Mutations in a nanobody directed at a Paracoccus BLUF domain-containing protein

The surface this nanobody covers on its target, a BLUF domain-containing protein from Paracoccus, combines a largely nonpolar helical face, a patch of strands bearing both charged and nonpolar side chains, and the adjoining loops. All structures and mutation effects described here come from computational prediction, and none is measured.

Target sequence: MTSEHGPEDGLTHFLYRSNARANFTAEDLRTIVAEARNRNSSCGVTGCLHFEDGLFFQWLEGPKIALDMIIALIRNDPRHEDMTDLSYGPLTARRFADWSMRATDRHRASLLDWFASNQVSTIDRIAYAGSVSAFLVAISV

Starting nanobody, numbered sequentially along the chain: QLQLVESGGGLVQAGGSMRLSCAASRNLDRYEVGWHRQAPGKQRELVAKILGDRTTYADSVKGRFTISRDNTKNTVYLQMNSLKVEDTAVYYCAALDVLAFRQYWGQGTQVTVSS

At the start, the binder's CDR3 supplies most of the interface. Its L99 sits among target E52, D53, L55, F57, L111 and L112, while binder L96, V98 and F101 rest on the helices and the loop around target T122. Binder L51 and R54 in CDR2 meet target A116, and binder R30 in CDR1 reaches target D53. Each variant is compared with the baseline, meaning the best design so far.

1. When G52→L is introduced into the starting design, predicted binding improves. The CDR2 glycine has no lasting contact with the target, whereas leucine lies against L112, D113 and A116 on a target helix. Covering this surface probably outweighs the loss of the hydrogen bond from binder R54 to the backbone of target A116. The mutation enters the baseline.

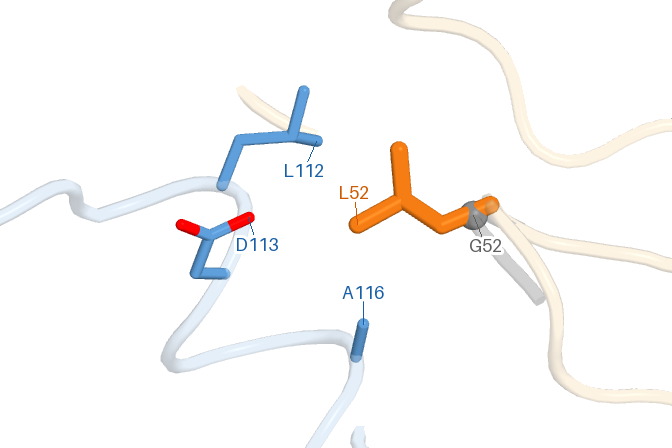
G52→L beside target L112, D113 and A116, with the old side chain in gray, the new one in orange and target residues in blue. Dashes in these pictures mark polar contacts in a single prediction; a bond that most other predictions lack is treated as absent in the text.

2. The E32→L form of the binder is predicted to grip the target about as tightly as the baseline. In CDR1, glutamate has no consistent partner, and leucine only grazes target T122. Elsewhere, binder V98 and L99 gain backbone hydrogen bonds, L99 leaves target L112, and binder R30 trades its bond to target D53 for contact with L112. These shifts may cancel out, and the baseline keeps E32.

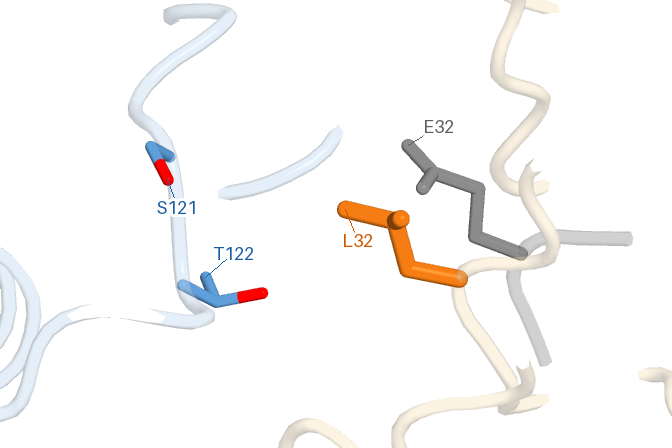
E32→L with target S121 and T122.

3. For R54→W, predicted binding moves in no clear direction. The CDR2 arginine rests against target A116, and tryptophan extends that contact to S117. The large ring apparently adds little on this part of the helix, so R54 stays.

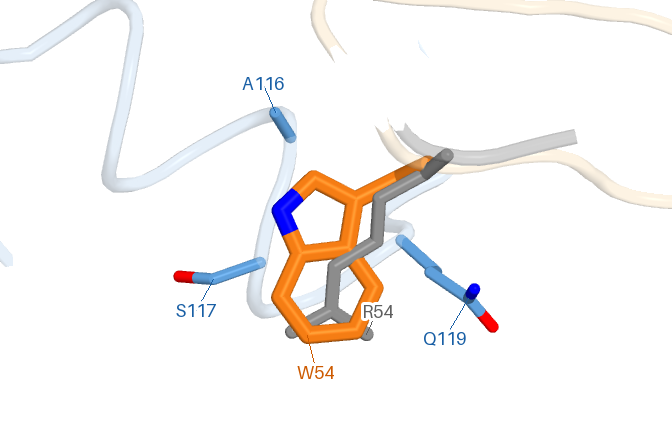
R54→W with target A116, S117 and Q119.

4. Per the model, A100→I probably enhances recognition of the target. This CDR3 position keeps its backbone hydrogen bond to target R17 and now also presses against R17 and L55 on the strands. The larger nonpolar side chain likely fills space that alanine leaves open, although binder L99 loses contact with target E52 and F57. I100 is carried forward.

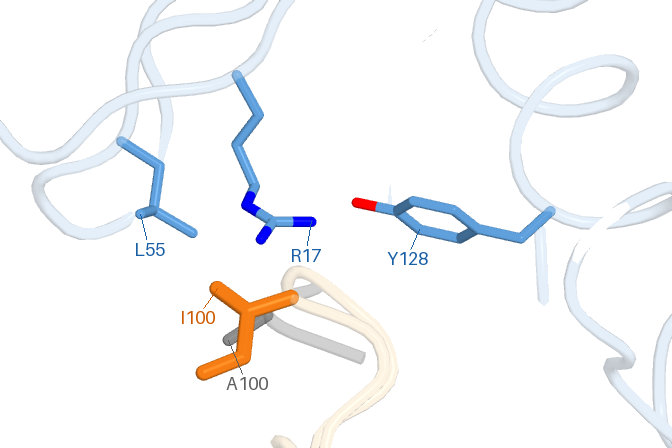
A100→I with target R17, L55 and Y128.

5. Engineered into the baseline, the L52→G mutation loosens predicted binding. Returning to glycine removes the contacts with target L112, D113 and A116, which suggests that the leucine still contributes with binder I100 in place. L52 is retained.

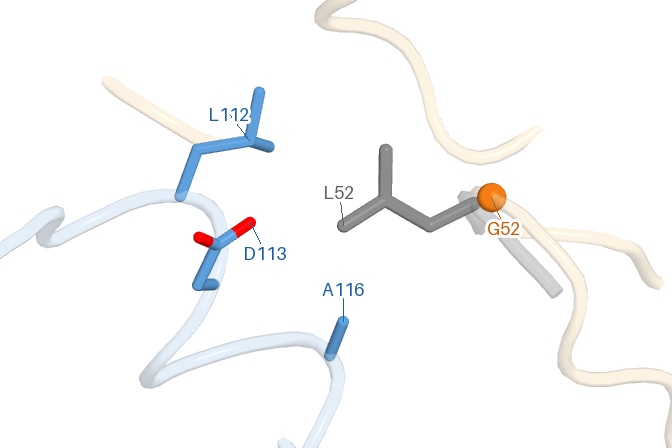
L52→G with target L112, D113 and A116.

6. Variant L99→V shows a large loss in computed affinity. The CDR3 leucine nestles among target D53, L55, L111 and L112, and its backbone hydrogen-bonds to target Y128. With valine, the model cannot place the binder reliably, so there are no new contacts to compare. A shorter side chain that branches next to the backbone may fit this site poorly. The baseline is unchanged.

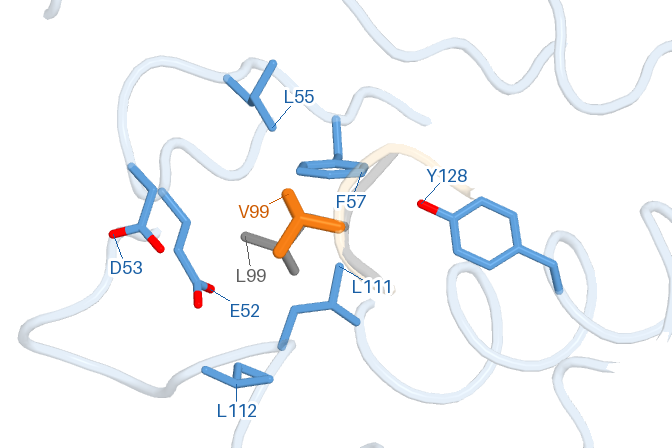
L99→V with target E52, D53, L55, F57, L111, L112 and Y128.

7. When R30→S is introduced into the baseline, modelled binding declines. Arginine donates a hydrogen bond to the backbone of target D53, while serine merely brushes target L112. Serine is plausibly too short to engage this surface from CDR1, and R30 stays.

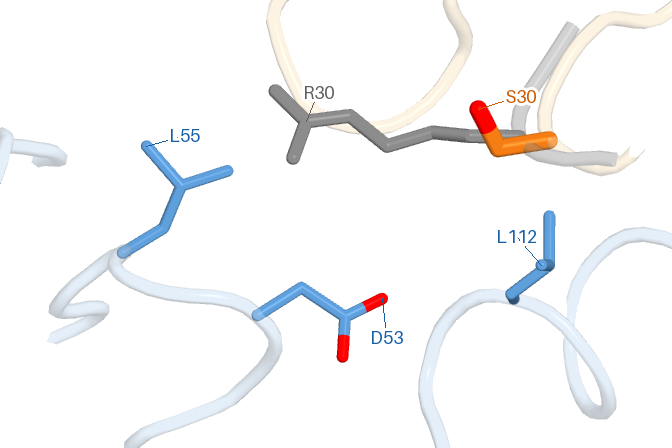
R30→S with target D53, L55 and L112.

8. The E32→S form is expected to hold the target about as firmly as the baseline. Glutamate at this stage only skims target V120 and S121, and serine makes no persistent contact, so there seems to be little to lose. The mutation is not kept.

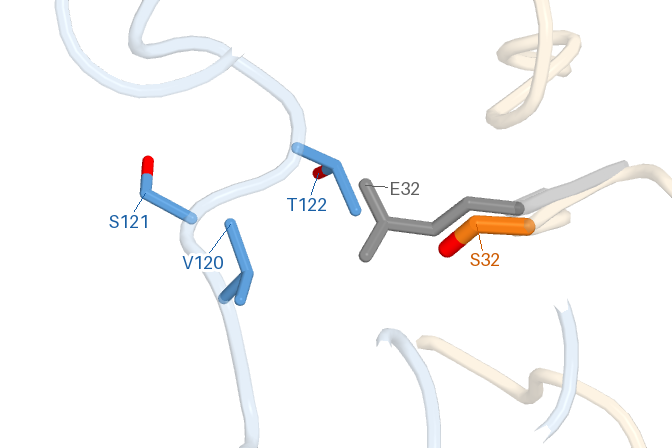
E32→S with target V120, S121 and T122.

9. With L99→K, predicted binding moves sharply downward. Leucine's fit against target D53, L55, L111 and L112 gives way to a complex too uncertain to interpret. Although target E52 and D53 are acidic, placing a charge among the surrounding leucines is probably costly. The binder keeps L99.

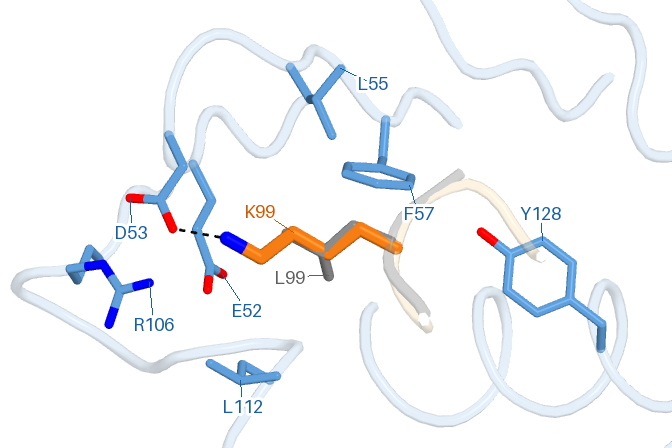
L99→K with target E52, D53, L55, F57, R106, L112 and Y128.

10. Per the model, R54→K probably leaves recognition of the target intact. In the current baseline, arginine hydrogen-bonds to the backbone of target A116, and lysine leans on that residue instead. Together with the tryptophan variant, this suggests that the bond is dispensable. R54 remains.

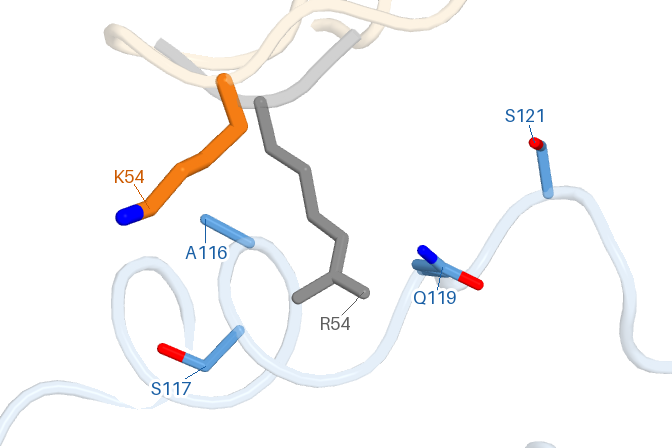
R54→K with target A116, S117, Q119 and S121.

11. Built into the baseline, the L99→H mutation weakens predicted binding. Histidine keeps the backbone bond to target Y128, adds a hydrogen bond to E52 and reaches F57, but gives up leucine's contact with target L111. Binder R30 and V98 gain contacts, while binder L52 separates from target A116 and binder F101 from target I123. As with valine and lysine, the likely lesson is that this site prefers leucine's shape and nonpolar character. The variant is set aside.

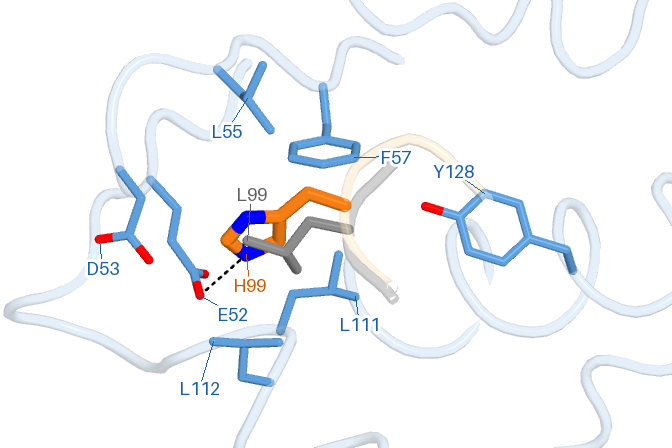
L99→H with target E52, D53, L55, F57, L111, L112 and Y128.

12. Variant R30→N shows a loss in predicted affinity. The hydrogen bond to the backbone of target D53 disappears, leaving only glancing contact with target D53 and L112. Asparagine can donate hydrogen bonds but, like serine, probably lacks the necessary reach. The baseline keeps arginine.

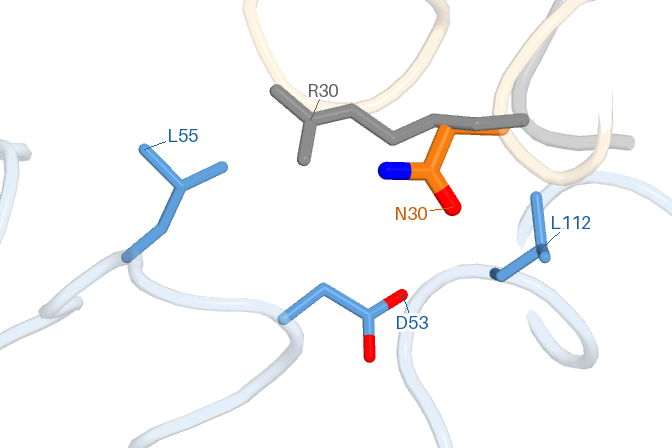
R30→N with target D53, L55 and L112.

13. When F101→N is introduced into the baseline, computed binding improves. The CDR3 phenylalanine lies along target I123, D124, R125 and Y128. Asparagine keeps I123 and Y128 and adds a hydrogen bond to the backbone of target T122. Binder L96 and Q103 also settle against target T122 and I123, respectively, while binder R30 loses its bond to target D53. A small polar side chain may let CDR3 fit this target loop more closely. N101 joins the baseline.

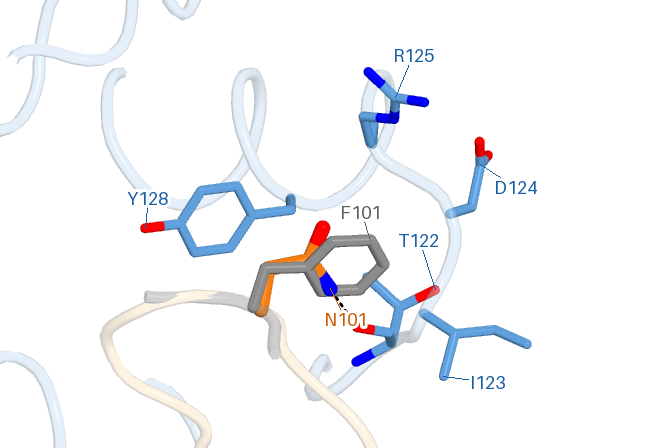
F101→N with target T122, I123, D124, R125 and Y128.

14. The N101→L form is predicted to grip the target far less tightly. Leucine touches target T122 and Y128, but it loses I123, and its side chain cannot hydrogen-bond to the T122 backbone. Target S121 also loses a hydrogen bond from binder E32 and contact with binder L96, although binder R30 regains its bond to target D53. Since leucine and asparagine are broadly similar in size, polarity is the likelier source of asparagine's advantage. N101 stays.

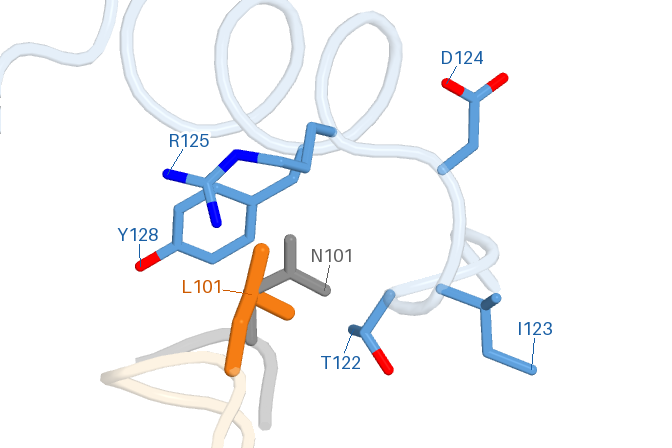
N101→L with target T122, I123, D124, R125 and Y128.

15. For I100→L, predicted binding stays about level. Both side chains rest on target R17 and L55, and the backbone bond to R17 persists. Binder V98 gains contact with target S121 as binder L51 loses target F115. Either isomer appears to suit the site, and the baseline keeps I100.

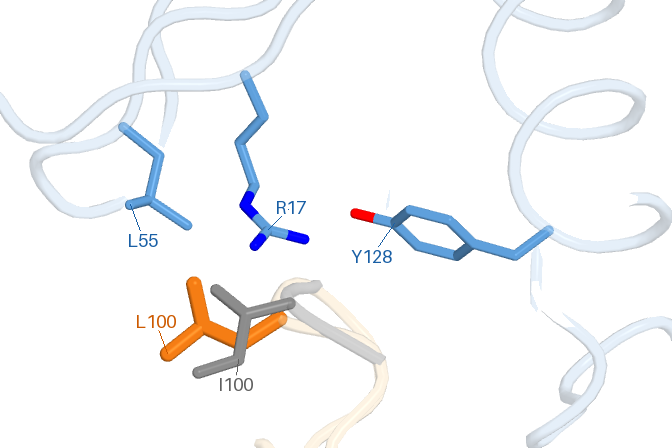
I100→L with target R17, L55 and Y128.

The best design overall is G52→L/A100→I/F101→N. Its predicted binding is far better than that of the starting nanobody, and its interface is modelled with moderate confidence.

Final sequence: QLQLVESGGGLVQAGGSMRLSCAASRNLDRYEVGWHRQAPGKQRELVAKILLDRTTYADSVKGRFTISRDNTKNTVYLQMNSLKVEDTAVYYCAALDVLINRQYWGQGTQVTVSS

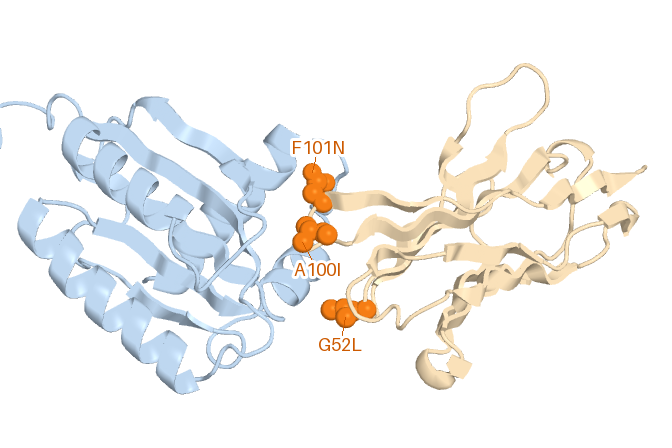
The whole final complex, with the target in pale blue, the binder in pale orange and the side chains of G52→L/A100→I/F101→N as orange spheres.

The predictions favor an interface carried by binder positions 99 to 101 and supported by CDR2. Position 99 does best with leucine, set between target L55, L111 and L112. Position 100 suits isoleucine or leucine against target R17 and L55, and position 101 favors asparagine, which can hydrogen-bond to the backbone of target T122. Leucine at binder position 52 covers the target helix around A116. Arginine is preferred at binder position 30, though in the final design it rests on target L112 instead of bonding to D53. Binder positions 32 and 54 tolerate the mutations tried, but E32 is varied only before its hydrogen bond to target S121 appears. In the binder, the predictions argue against valine, lysine or histidine at 99, phenylalanine or leucine at 101, short polar side chains at 30, and a return to glycine at 52 or alanine at 100.